# Editing a minibinder against an ABM domain-containing protein

Target, an ABM domain-containing protein from an Acidimicrobiaceae bacterium (possibly one domain of it): MIVLAGNITFDPERSDDMLAAVATVVEATRAEEGCLEYVIAADPLIAGQLNLFERWESDEHLGAHQKADHSRIFQRALGDCGMSGVSIERYDGASVTKLL

Starting design, a 93-residue minibinder: GLSPEEEEAIAEFKAAAQKLLDVVKEAVEEDDDDAEEEIEELLDEFIELMKDLKEDYGESSKIREEMFIYKVRMLGLLDKYDDLMEKLFDAEF

Predicted starting complex, target first:
């Protein structure tokens, strides 16, 4: 099980276009085999920041996702919307305890 | 922190990459009969610039961040050129 977490910054004047692209990629990605969790959301306080949280069953599933058409379309949308920063960390082998 | 050498390499990369992005954007907007051929030559230069940076500094997370940012900016300009977008996606850097 793989966890990805981080943030992306983009041109806040492009928020409507960016969030439309986010909705499209999230819908398509949640239908993928091996997608356990996929969240991209605007930060509630920082204009032009997206926060990301993803869980993948395996490296093979994550690799297939990264090559998928909807992922490539989203990368183009990031460029179009003035992406200016990205910070993503990968967590391997984490234990999961459901608290609520 | 980046070393002074890494900071200089990033600054040089950003200047060269931005110049290529600006010329590609102009070529896309003009849409001349030979626009795709012109853009492909510029894309080849961009890919070589990325490969050189990766070879010398690819272990730095800040370098990888800048490479990704400029890759997606270039992808955003290639909307009309599916074969050139595929070329950039398939490039190994």
């Amino acid at each position: 099980m793989i966890v990805l977490a981080g943030n992306i910054t983009f041109d806040p004047e492009r928020s409507d276009d960016m969030l439309a692209a986010v909705a499209t990629v999230v819908e398509a990605t949640r239908a993928e085999e091996g997608c356990l969790e996929y969240v991209i959301a605007a930060d509630p306080l920082i204009a032009g920041q997206l926060n990301l949280f993803e869980r993948w069953e395996s490296d093979e599933h994550l690799g297939a996702h990264q090559k998928a058409d909807h992922s490539r379309i989203f990368q183009r949308a990031l460029g179009d919307c003035g992406m200016s920063g990205v910070s993503i960390e990968r967590y391997d082998g984490a234990s999961v305890t459901k608290l609520l | 922190g980046l070393s002074p050498e890494e900071e200089e390499a990033i600054a040089e990369f950003k200047a060269a990459a931005q110049k290529l992005l600006d010329v590609v954007k102009e070529a896309v907007e003009e849409d001349d009969d030979d626009a795709e051929e012109e853009i492909e030559e510029l894309l080849d230069e961009f890919i070589e610039l990325m490969k050189d940076l990766k070879e010398d500094y690819g272990e730095s997370s800040k370098i990888r961040e800048e490479m990704f940012i400029y890759k997606v900016r270039m992808l955003g300009l290639l909307d009309k050129y599916d074969d050139l977008m595929e070329k950039l996606f398939d490039a190994e850097f």

The site combined a helical stretch of the target, including R72, Q75 and R76, with M83 in a loop and the strand from S84 to V86. The binder faced it with helices 3 and 4 and the loop between them. All structures and binding changes here came from a prediction model, not from lab measurements. Each round made one edit to the working design, the best so far. Edits always refer to binder positions.

## Helix 3 and the target's helical face

Round 1 made V72P in helix 3, and predicted affinity held steady. Valine had rested against the target's Q75, G79 and M83, whereas proline kept only M83. Proline usually strains a helix, yet neither that risk nor the smaller footprint registered. The working design kept valine.

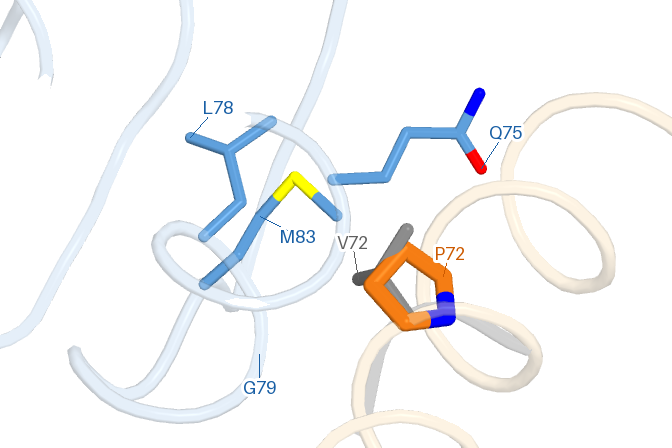
V72P near target Q75, L78, G79 and M83, with the old side chain in gray, the new one in orange and target residues in blue. In every panel, a dashed line is a polar contact in that particular model; the text counts only contacts that most of the models share.

## Helix 4 beside target R76

With M85E in round 2, predicted affinity rose. Methionine had lain against the target's R76, and glutamate kept that contact while adding a salt bridge. The binder's D79 gave up its own bridge to R76 but still touched it, and binder F68 shifted from target V86 to Q75. An arginine offers both a carbon stem and a charged tip, and glutamate probably suited it by engaging both. The edit was carried forward.

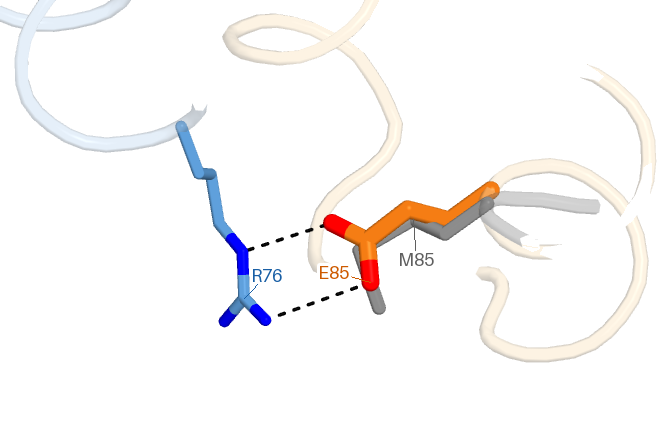
M85E beside target R76.

Round 3 tried E85Y at the same position and gave a poorer predicted binder. Tyrosine stayed against target R76 and hydrogen-bonded to the backbone of target R72, but could not form glutamate's salt bridge. Binder D79 bridged to R76 again, while binder V72 lost target Q75. A neutral hydrogen bond seemed an inadequate substitute for charge here, and E85 stayed.

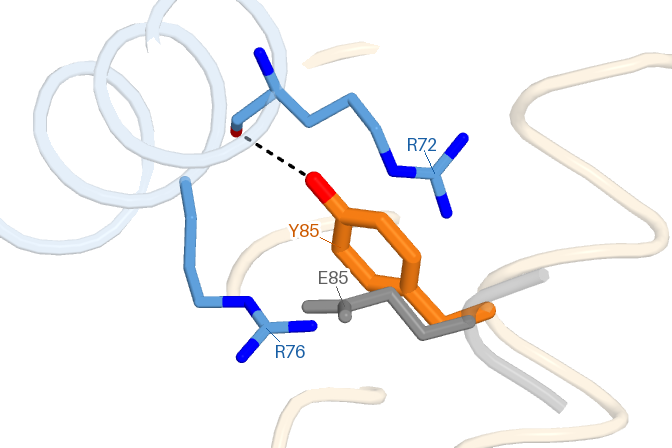
E85Y with target R72 and R76.

## Helix 1, away from the site

The calculation favored L21M in round 4. Neither side chain made lasting contact with the target. Elsewhere, binder E65 regained a hydrogen bond to the target's V86 backbone, binder L75 met target Q75, and binder D79 bridged to target R76, while binder D90 lost its bridge to target R72. Methionine may have altered how the binder's helices settled, but the contacts offered no direct explanation. M21 joined the working design.

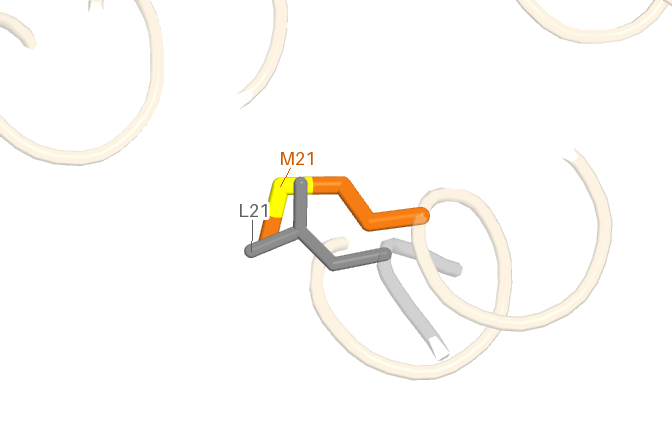
L21M, with no target residue close enough to draw.

## Helix 3 between target R72 and Q75

Round 5 introduced L75M, which made a better predicted binder. Leucine had touched the target's Q75, and methionine reached the target's R72 as well. The salt bridge to target R76 also passed from binder D79 to D82. A longer, unbranched nonpolar chain plausibly fitted better along the stems of these polar residues. The working design now carried M85E + L21M + L75M.

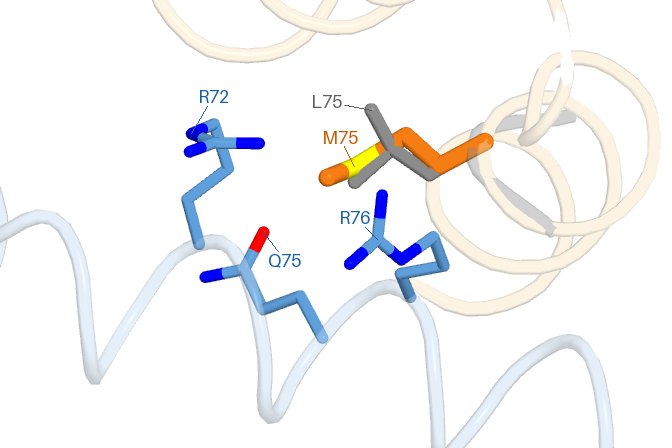
L75M among target R72, Q75 and R76.

## Around the binder's periphery

In round 6, E7A left predicted affinity essentially unchanged. This helix 1 position had no persistent target contact before or after, so removing its charge apparently mattered little. The edit was not kept.

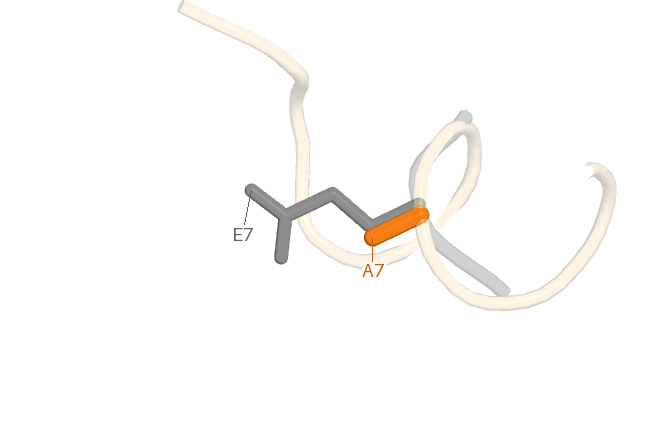
E7A, with no target residue within drawing range.

The calculation was also indifferent to E86K, in helix 4, in round 7. Glutamate had leaned on the target's R72 without a salt bridge in the working design, and lysine made the same contact. The tolerated charge reversal suggested that the side chain's stem mattered more than its tip. E86 remained.

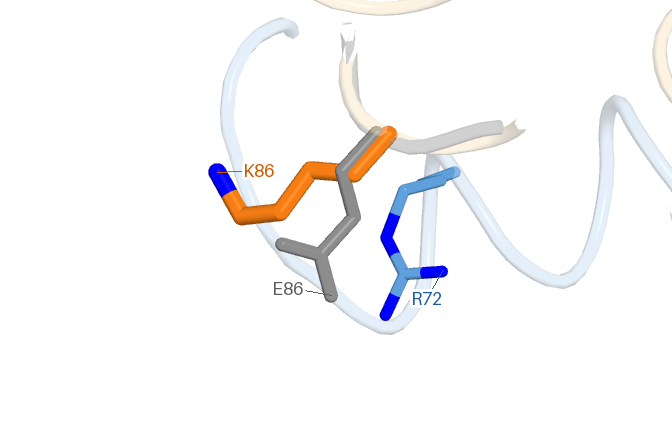
E86K next to target R72.

Round 8 made F93V at the binder's C-terminus, giving neither a better nor a poorer predicted binder. Neither the ring nor the smaller valine engaged the target consistently, and F93 was retained.

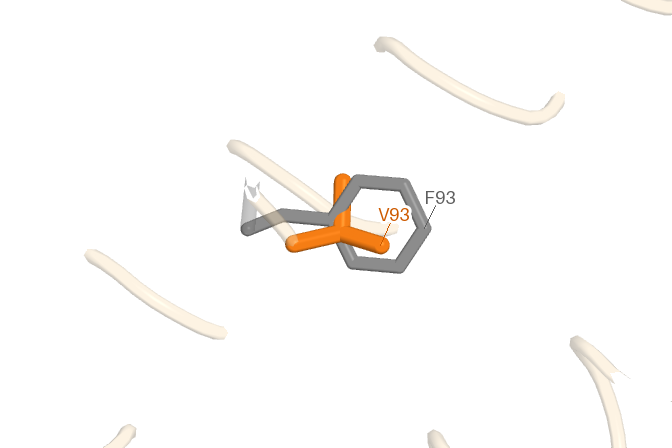
F93V, with no target residue near enough to show.

After D52E in round 9, predicted affinity was about the same. The edit lengthened an acidic side chain in helix 2 that had no stable contact with the target in either form. It was set aside.

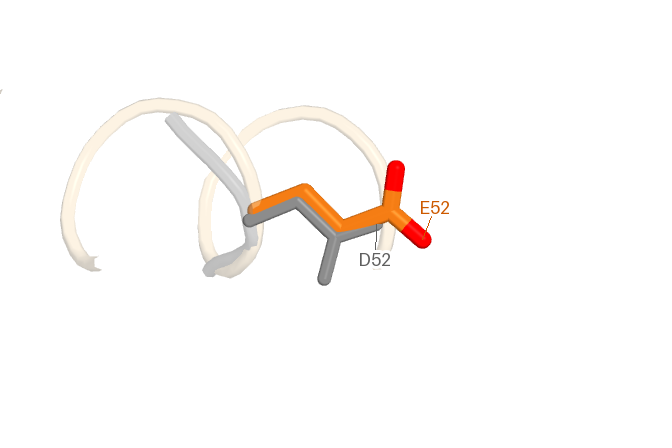
D52E, with no target residue close enough to appear.

## Helix 4 near target K67 and S71

Round 10 made F89A, and predicted affinity fell sharply. The phenylalanine had spread across the target's K67, S71, R72 and Q75, while alanine reached only R72. Binder V72 also lost target L78, and binder D82 lost its bridge to target R76. The ring probably anchored this end of the interface by covering a surface that a methyl group could not. F89 stayed.

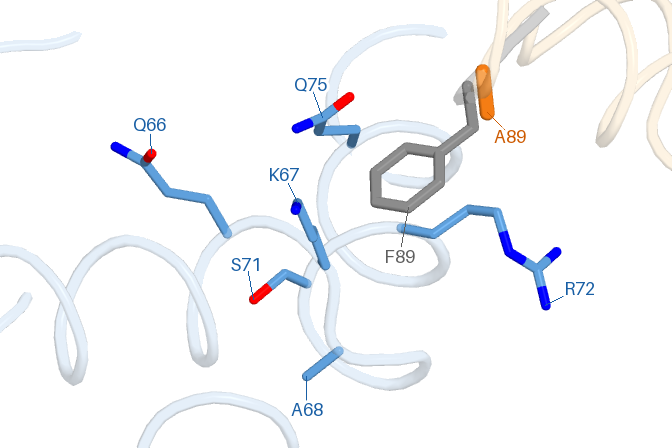
F89A with target Q66, K67, A68, S71, R72 and Q75.

## Helix 3 around target Q75

K71H, in round 11, was disfavored by the calculation. Lysine had only grazed the target's Q75, and histidine hydrogen-bonded to it. However, binder F68 moved from Q75 to target V86, and binder D79 replaced D82 in the bridge to target R76. The new bond may not have repaid that rearrangement, so lysine was kept.

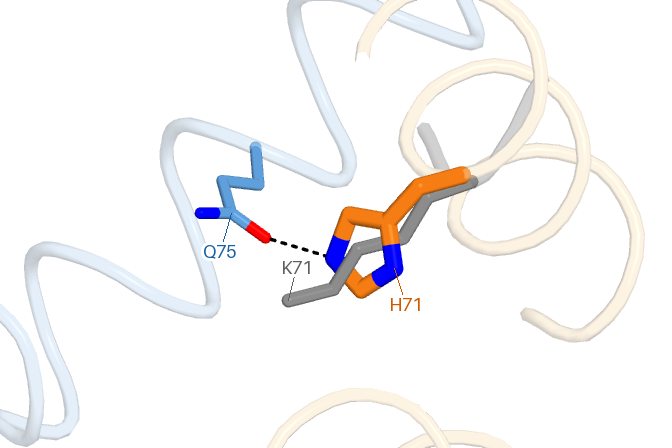
K71H beside target Q75.

Round 12 tested M75E and produced a much poorer predicted binder. Glutamate touched and hydrogen-bonded to the target's Q75 but lost methionine's contact with target R72. Binder V72 also came away from target G79. New salt bridges, from binder D79 to target R76 and binder D82 to target R72, did not compensate. Placing a charge in a spot suited to nonpolar packing was probably costly, and M75 remained.

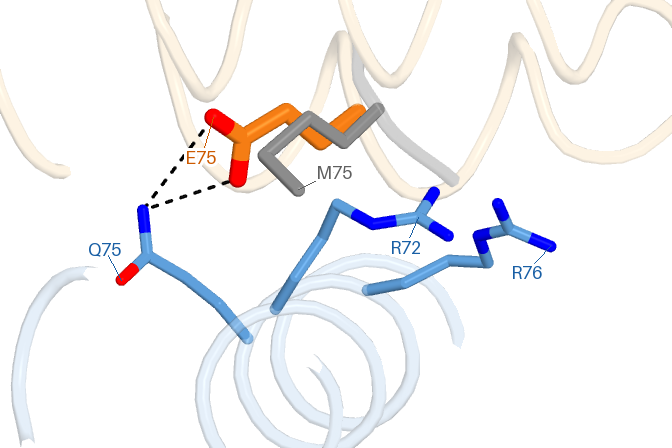
M75E among target R72, Q75 and R76.

## The target's strand

With E65F in round 13, predicted affinity dropped steeply. Glutamate, in helix 3, had both touched the target's V86 and hydrogen-bonded to its backbone. Phenylalanine lay against target G85 and V86 but had no side-chain acceptor. That likely left a backbone NH on the strand without its partner, and the edit was dropped.

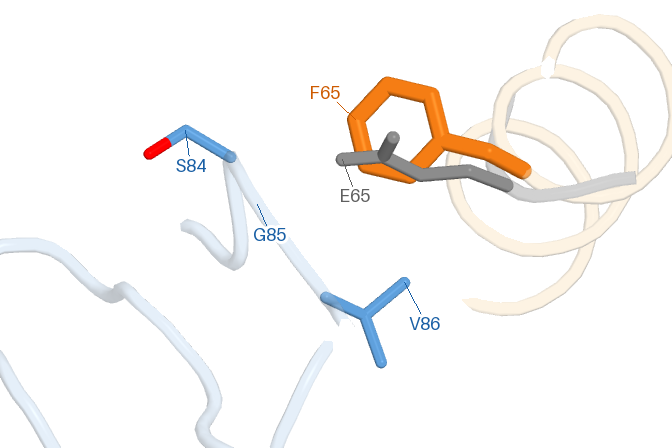
E65F against target S84, G85 and V86.

Round 14 tried E65L, which the calculation strongly disfavored too. Leucine kept the contact with target V86 but lacked the hydrogen bond. Binder F68 picked up V86, and binder V72 lost target L78. Since an aromatic and a smaller aliphatic residue both fared badly, the missing polar group seemed a likelier cause than size. E65 was retained.

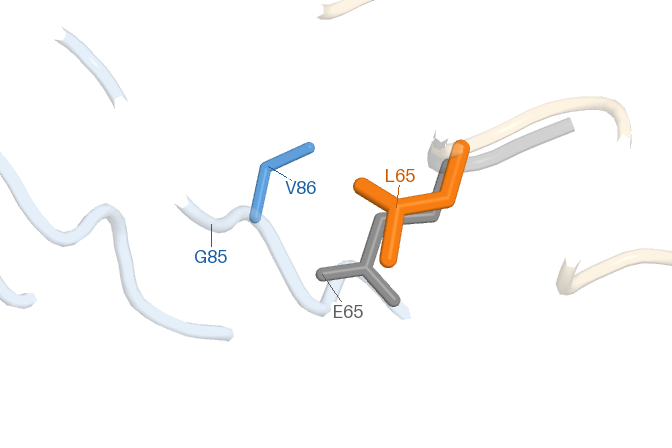
E65L against target G85 and V86.

## The middle of the interface

V72N in round 15 barely moved predicted affinity. Asparagine kept valine's contacts with target Q75 and M83 but lost L78 and G79, while binder F68 gained target V86. Together with the proline result, this suggested a forgiving position despite its central location. Valine stayed.

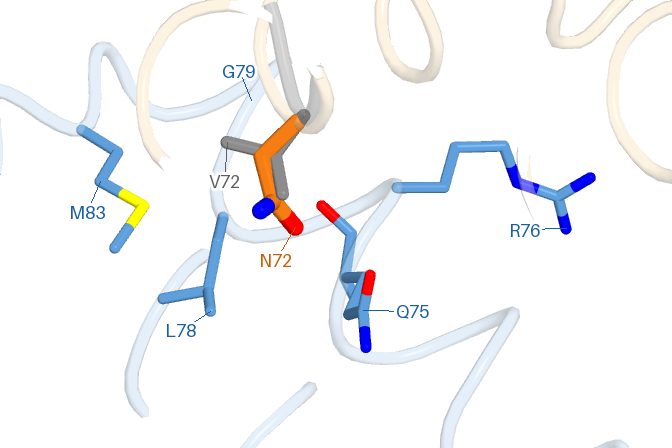
V72N near target Q75, R76, L78, G79 and M83.

Round 16 made M75T, and predicted affinity fell a long way. Threonine hydrogen-bonded to target Q75 and touched target R76, but gave up methionine's packing against target R72 and Q75. Binder F68 slid from Q75 to target V86, and binder V72 lost target G79. Salt bridges from binder D79 to target R76 and binder E92 to target K67 did not offset this. As with glutamate, a polar group seemed a poor replacement for nonpolar coverage, and M75 was kept.

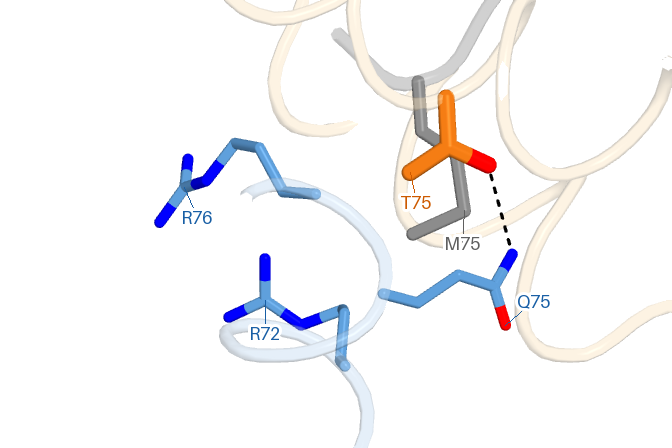
M75T among target R72, Q75 and R76.

In round 17, E85R gave a far poorer predicted binder. By then glutamate packed against and formed salt bridges with both R72 and R76 of the target. Arginine still touched R76 but brought positive charge close to both, and binder D79 took over D82's bridge to R76. Repulsion in place of attraction would explain a larger fall than neutral tyrosine had caused. E85 stayed.

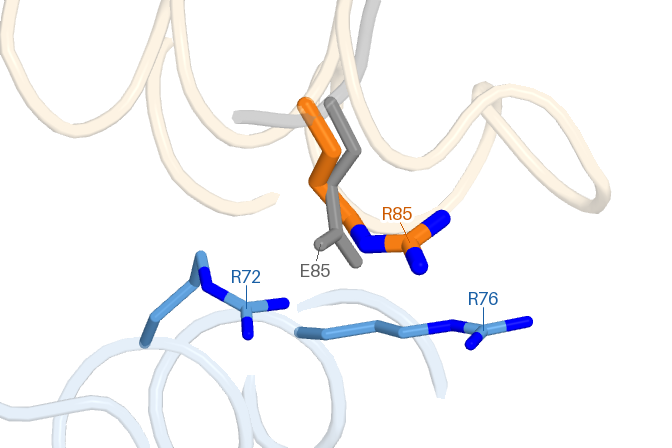
E85R facing target R72 and R76.

## What the target wants from a binder

The best design carried L21M + L75M + M85E. It was a far better predicted binder than the start, with a confidently modelled interface.

Final design: GLSPEEEEAIAEFKAAAQKLMDVVKEAVEEDDDDAEEEIEELLDEFIELMKDLKEDYGESSKIREEMFIYKVRMMGLLDKYDDLEEKLFDAEF

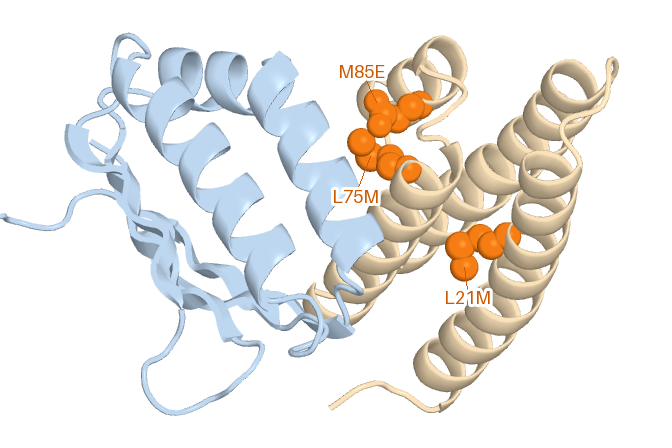
The final complex, with the target in pale blue, the binder in pale orange and side chains that differ from the start as orange spheres.

The predictions favored an interface carried by binder positions 65, 75, 85 and 89. Position 65 needed a hydrogen-bond acceptor, here glutamate, for the target's V86 backbone. Position 75 did best with a long, flexible nonpolar chain against target R72 and Q75. Position 85 called for an acid between the target's R72 and R76, and position 89 for a large side chain, here phenylalanine, covering target K67, S71, R72 and Q75. Methionine was also preferred at binder position 21, for unclear reasons, while positions 7, 52, 72, 86 and 93 tolerated the edits tried.

The calculations argued against nonpolar residues at binder position 65, polar ones at 75, positive charge at 85 and truncation at 89. They also discouraged chasing hydrogen bonds to target Q75, since every edit that added one displaced other contacts and lowered predicted affinity.